# Interface swaps in a minibinder against a bacterial transporter

## The starting design

The starting design is a helical minibinder of 91 residues that lays its third and fourth helices against a bacterial transporter, of which the sequence shown may be one domain. Nothing here is measured: all structures and outcomes are computed predictions.

Target sequence: MSGQQVNNPLHGIKLATMLEQLFREYGWEELGDTLNINAFKNNPTYKSSLKFLRTTPWAREKVENFYLKNMID

Starting design: MSAEELLLEIAREYAEKYGVPEAVRAAEELAKRGISGGQERYALKTAILRLIEAKNPGLSEGEKEEVKERLREQFHEVVKQLRRERRAAAQ

Computed backbone of the complex, before any changes:
Amino acid sequence: MSGQQVNNPLHGIKLATMLEQLFREYGWEELGDTLNINAFKNNPTYKSSLKFLRTTPWAREKVENFYLKNMID
Amino acid sequence: MSAEELLLEIAREYAEKYGVPEAVRAAEELAKRGISGGQERYALKTAILRLIEAKNPGLSEGEKEEVKERLREQFHEVVKQLRRERRAAAQ
Repeated sequence: MSGQQVNNPLHGIKLATMLEQLFREYGWEELGDTLNINAFKNNPTYKSSLKFLRTTPWAREKVENFYLKNMID
Repeated sequence: MSAEELLLEIAREYAEKYGVPEAVRAAEELAKRGISGGQERYALKTAILRLIEAKNPGLSEGEKEEVKERLREQFHEVVKQLRRERRAAAQ
């Protein structure tokens, strides 16, 4: 079994896909407000936001948890 | 309850509680255009908060934060309902 993906409900869902769907449903402003991620409020782009999440574990965890709670039944 | 009905019900709740009937009109205007866009829903939520604060200057900062947080959670439920509807329609 691969490491941290065992029993992971997000298995097979790329971070890029999660962020694209979240942006479409909420927009950067709502995501920044809800998750308290200033990078989503300071001139964000999809590319810059994805790079930020790939390099910032605490922010990635917030995004993944929010996606699980609100985008997956 | 449909996502559109849920959004209108939320607007009516706040319009009644805080004396801001404009919230219902704003929600109805969005519903005419379609409620599927996240940024348009964010703009509506923000407009409702501004209306509440303007009409109710006696609210404490804590009370304003509670209103903001509850309204945010209710709008997140609208997103969840929209997604359920899209899944049901795809079957």

The binder faces a largely helical, acidic surface that includes target E25, E29, E30 and D33, beside the aromatic target residues Y26 and F66. Binder helix 3 presents R41, Y42 and K45, and helix 4 presents R72, H76, V79, R83, R86 and R87.

Each mutant is made from, and compared with, the best design so far, called the parent. Residues belong to the binder unless marked as the target's.

## Helix 3 and the far end of helix 4

The first mutant combines A47S and A54E, at helix 3 positions with no lasting target contact. Its predicted binding is on a par with the parent's. Neither new side chain engages the target, which probably explains the tie, and neither swap is kept.

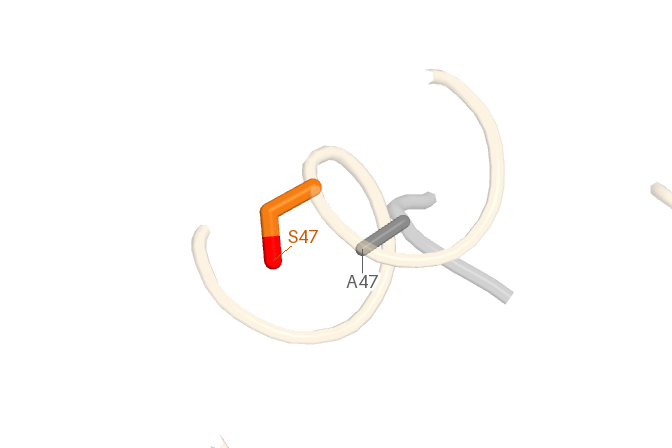
A47S, with no target residue near enough to draw; close-ups show the old side chain in gray, the new one in orange and target residues in blue. Throughout, dashed lines are the polar contacts of just the one model drawn; only those that persist from model to model count as bonds in the text.

Y42R replaces a helix 3 tyrosine that rests against target E29 and E30 and hydrogen-bonds to target D33. Introduced into the parent, it produces a large loss in predicted binding. The mutant cannot be placed reliably on the target. Arginine might seem suited to acidic neighbours, but charge apparently cannot stand in for the ring's packing.

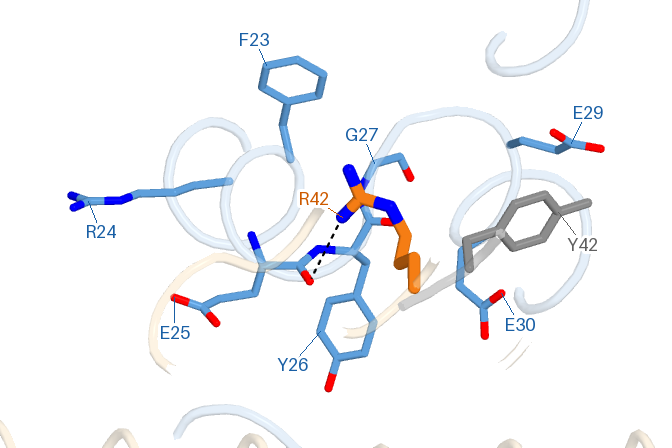
Y42R, with target residues including Y26, E29 and E30.

R83D alters a helix 4 arginine that pairs with target E25, lies against target M71 and hydrogen-bonds to its backbone, while sitting near the like charge of target R24. The swap shifts predicted binding unfavorably. No dependable pose emerges, though a short, acidic side chain would plausibly lose these contacts and repel target E25.

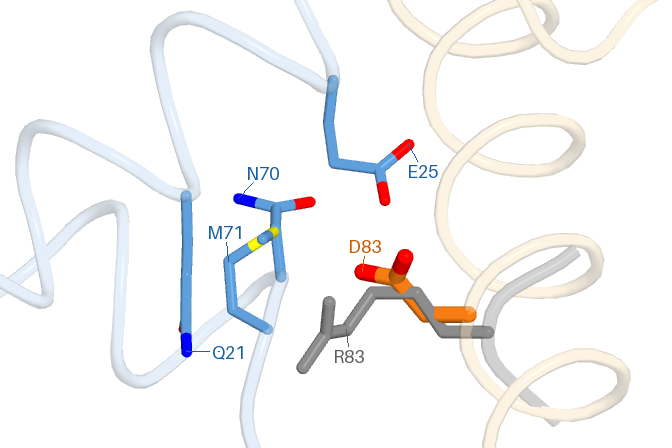
R83D laid onto the parent's pose, with target Q21, E25, N70 and M71.

A54E is now made alone, at an alanine that does not engage the target. This form is predicted to grip about as tightly as the parent and is not kept. E54 also stays clear of the target, and R87 loses its packing against target D73 at no evident cost.

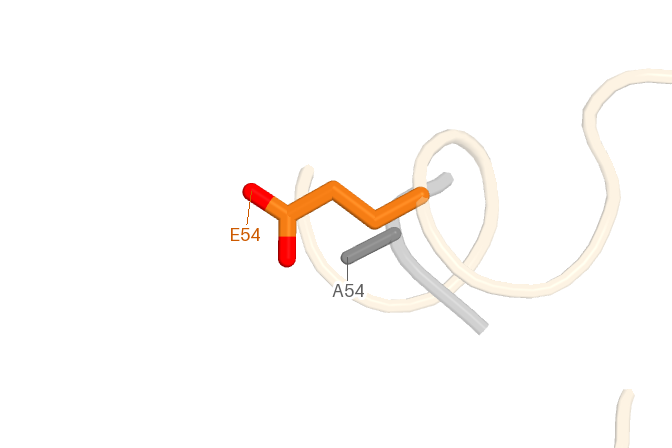
A54E, with no target residue close enough to draw.

R41L replaces a helix 3 arginine that holds target E25 through a salt bridge and a hydrogen bond to its backbone. The mutant shows poorer predicted binding. Leucine can form neither link and finds no stable contact. The hydrogen bonds from Y42 to target D33 and from H76 to target T34 also disappear, as does the R83 salt bridge to target E25, suggesting that R41 helps seat both helices.

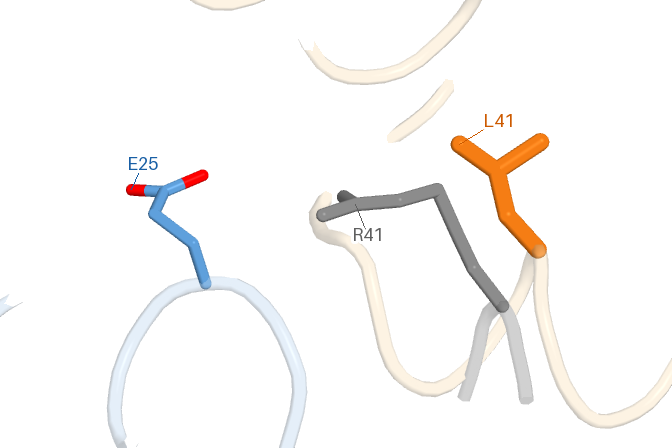
R41L beside target E25.

R87W changes a helix 4 arginine that leans on target D73 and pairs with its charge. The swap is predicted to leave binding essentially unchanged and is not adopted. Tryptophan makes no persistent contact, so this peripheral salt bridge appears dispensable.

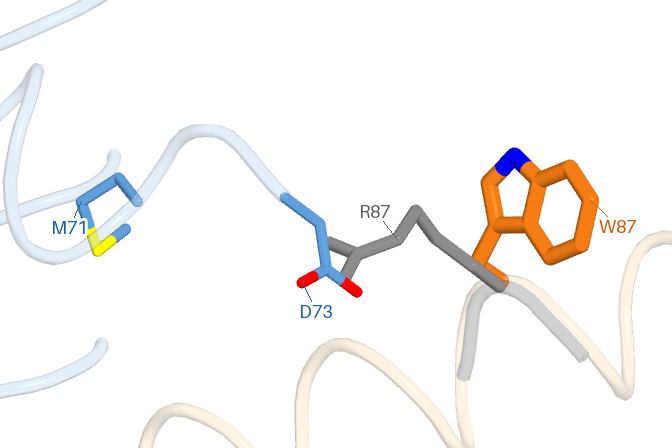
R87W with target M71 and D73.

Y42N and R87D together replace the ring lying on target E29 and E30 and the arginine paired with target D73. When binding is modelled, the result is a large loss relative to the parent. There is no trustworthy pose, and the two effects cannot be separated, although the earlier single swaps make position 42 the likelier cause.

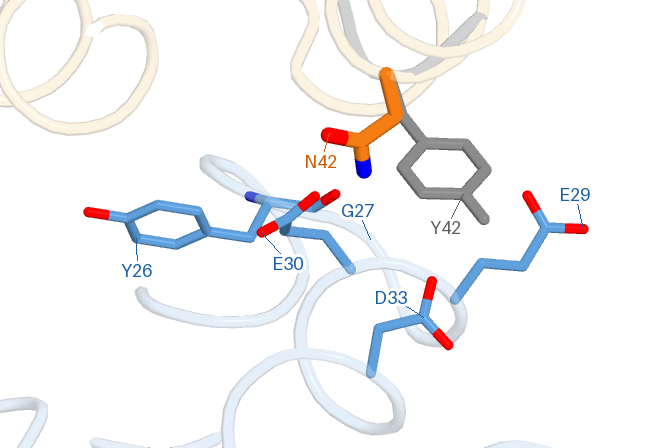
Y42N laid onto the parent's pose, with target Y26, G27, E29, E30 and D33.

Y42I and R72H remove the same tyrosine along with a helix 4 salt bridge to target E30. In the parent, they produce a steep drop in predicted binding. The binder's placement is again uncertain. A branched hydrophobic side chain may be a poor substitute for a flat ring, but R72H could share the blame.

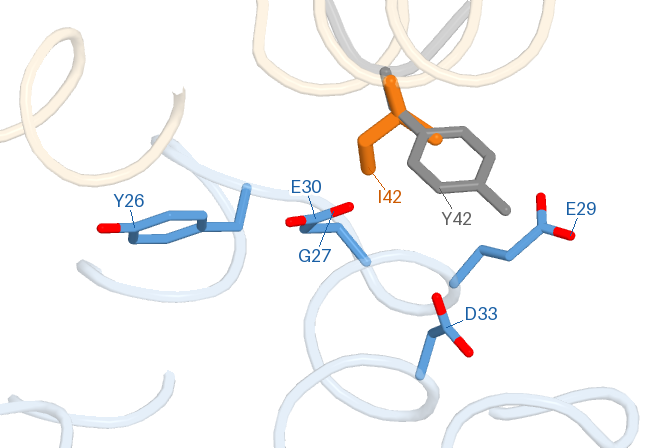
Y42I with target Y26, G27, E29, E30 and D33.

R83A trims the arginine that reaches target E25 and M71 to a methyl group. Placed in the parent, it moves predicted binding downward. A83 only grazes target M71, and H76 loses its hydrogen bond to target E30. Since a neutral residue also does harm, losing arginine's contacts seems costly even without added repulsion.

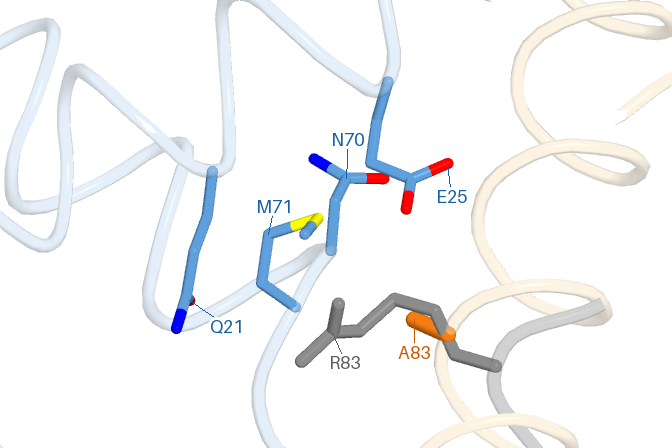
R83A with target Q21, E25, N70 and M71.

## The centre of the interface and its flanks

H76Y changes a helix 4 histidine that nestles against target Y26, T34 and F66 and hydrogen-bonds to target E30 and T34. This form is predicted to grip the target more tightly and becomes the parent. Y76 keeps both hydrogen bonds and lies against target Y26, E30 and F66. The larger ring probably fits this partly aromatic site better, enough to outweigh the loss of the R83 salt bridge to target E25 and of R87 packing against target D73.

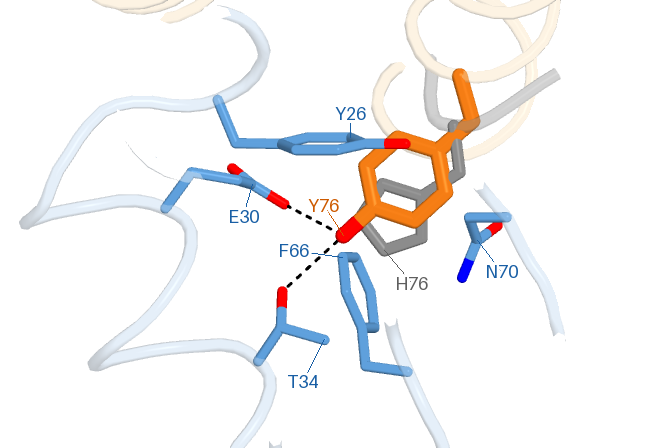
H76Y with target Y26, E30, T34, F66 and N70.

K45H replaces a helix 3 lysine that forms a salt bridge with target E30. The mutant shows weaker computed binding. Histidine, shorter and mostly uncharged, makes no lasting contact, and Y76 loses its packing against target E30 and its hydrogen bonds to target E30 and T34. The lysine may therefore also hold that glutamate in place beside the ring.

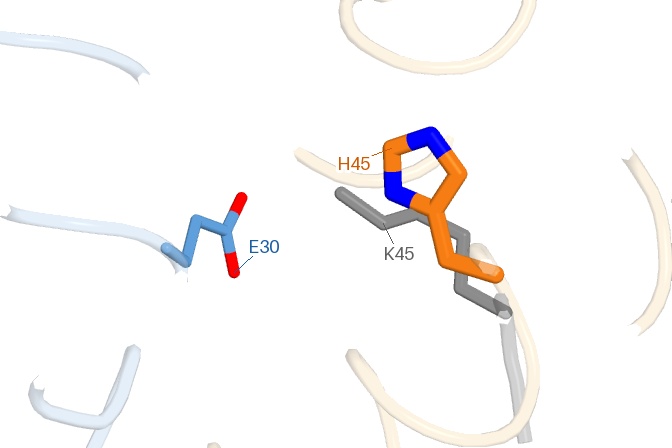
K45H beside target E30.

Y42K puts a flexible, positive side chain in place of the tyrosine that contacts target E29, E30 and D33. Against the parent, it is predicted to make a far poorer binder. No reliable pose is found. As with arginine, complementary charge seems not to compensate for the missing ring.

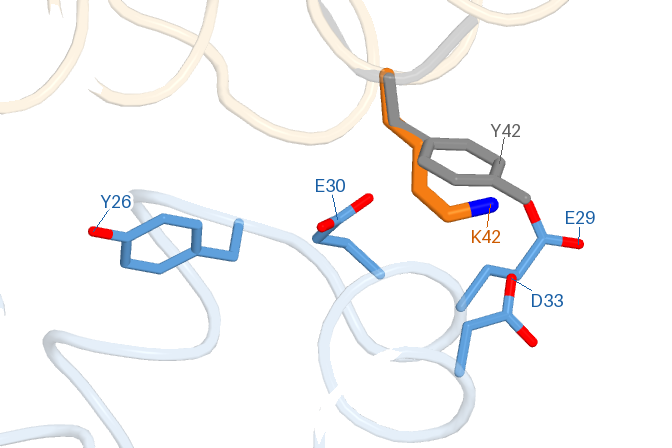
Y42K laid onto the parent's pose, with target Y26, E29, E30 and D33.

R83E reverses the charge of an arginine that, in this parent, rests on target M71 and hydrogen-bonds to its backbone. The computed result is a loss of binding relative to the parent. The binder adopts a different pose, with E83 against target G27 and hydrogen-bonded to the backbone of target W28 and E29. These new contacts probably reflect displacement from a more favorable arrangement.

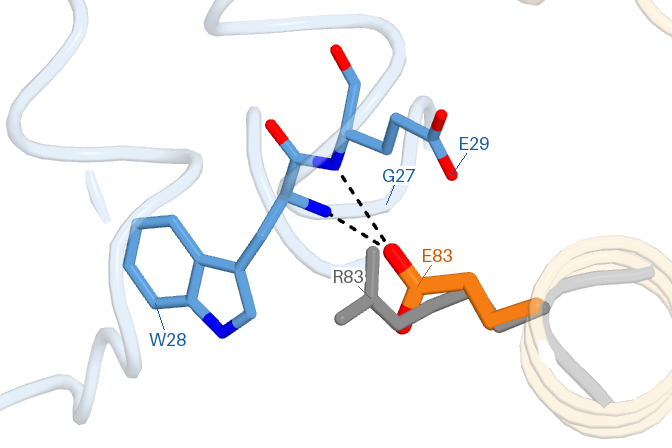
R83E with the parent laid onto the new pose, showing target G27, W28 and E29.

## The start of helix 3 and the aromatic contacts

S36E and G38S are made together. Loop residue S36 only brushes target R24 and E25, while G38, in helix 3, shares a backbone-to-backbone hydrogen bond with target R24. Introduced into the parent, the pair produces a gain in predicted binding, and both swaps are carried forward.

E36 has no stable contact, whereas S38 hydrogen-bonds to the backbone of target R24 and fits against target E25 and Y26. Elsewhere, R72 pairs with target E30 and settles against target T34, K80 meets target N70, and R41 loses its salt bridge to target E25. Serine's added packing is a plausible source of the gain, but neither swap is tested alone.

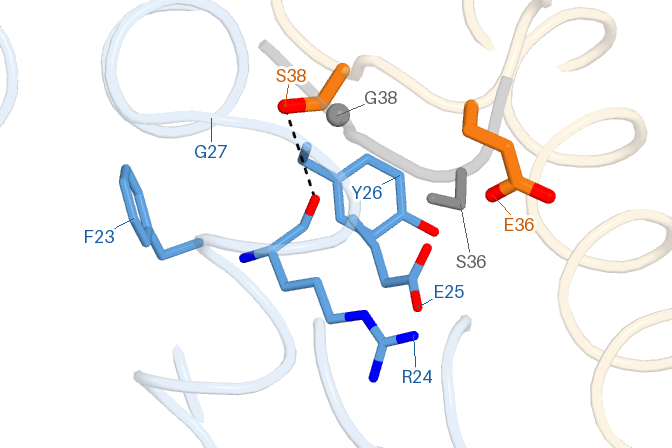
G38S and S36E with target F23, R24, E25, Y26 and G27.

Y42R is repeated in this new parent, where the tyrosine lies against target E29, E30 and D33 and hydrogen-bonds to the last of these. The swap shifts predicted binding sharply for the worse. Once more the complex has no dependable pose, suggesting that the gains elsewhere do not relieve the need for tyrosine.

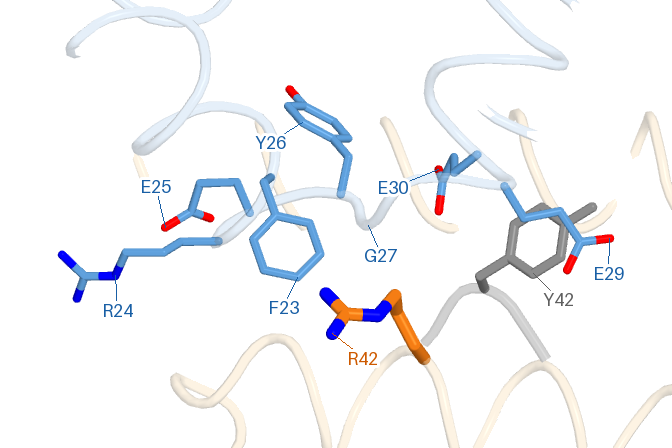
Y42R with target residues including Y26, G27, E29 and E30.

Y76F removes the hydroxyl from a tyrosine that sits against target Y26, E30 and F66 and hydrogen-bonds to target E30 and T34. This form is predicted to hold the target more tightly and becomes the parent. F76 gives up both hydrogen bonds but packs against target Y26, E30, T34 and F66. R83 regains its salt bridge to target E25, while R72 loses its own to target E30. The progression from histidine through tyrosine to phenylalanine suggests that nonpolar packing matters most here, perhaps because the hydrogen bonds do not repay the cost of removing a polar group from water.

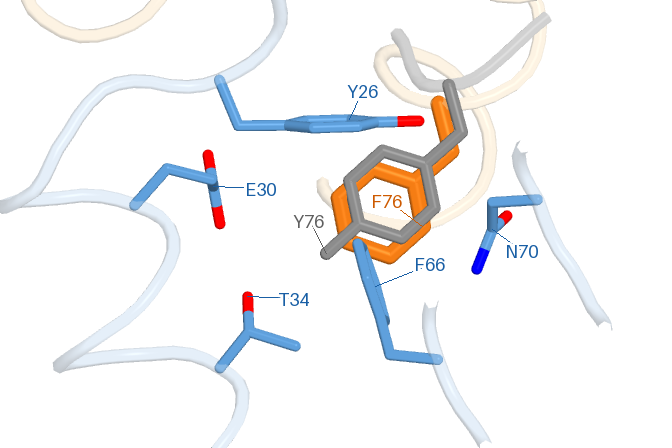
Y76F with target Y26, E30, T34, F66 and N70.

## The whole interface

The best design carries S36E, G38S and H76F, the last reached by way of tyrosine. Its predicted binding is far better than that of the starting design, and its interface is modelled with confidence.

Final design: MSAEELLLEIAREYAEKYGVPEAVRAAEELAKRGIEGSQERYALKTAILRLIEAKNPGLSEGEKEEVKERLREQFFEVVKQLRRERRAAAQ

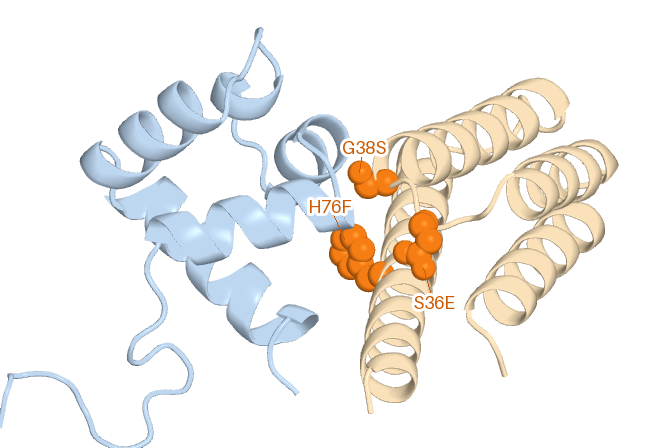
The final complex, with the target in pale blue, the binder in pale orange and side chains that differ from the start as orange spheres.

The predictions favor two aromatic anchors. One is tyrosine at position 42, lying across target E29 and E30; every mutant lacking it fares far worse, although no other aromatic residue is tried there. The other is a nonpolar ring at position 76, against target Y26, E30, T34 and F66, where phenylalanine is the best of the residues examined.

Around these anchors, the predictions favor long, positive side chains: R41 at the backbone of target E25, K45 paired with target E30, and R83 spanning target E25 and M71. They also favor serine at position 38, against target Y26, in combination with E36. K68 and R86 form salt bridges with target D33 and E25 respectively, but their importance is untested, while A47S, A54E and R87W make little difference.

The changes to avoid, on these predictions, are trading the Y42 ring for a non-aromatic side chain, even a positive one, shortening and neutralizing R41, K45 or R83, and placing an acidic residue at position 83.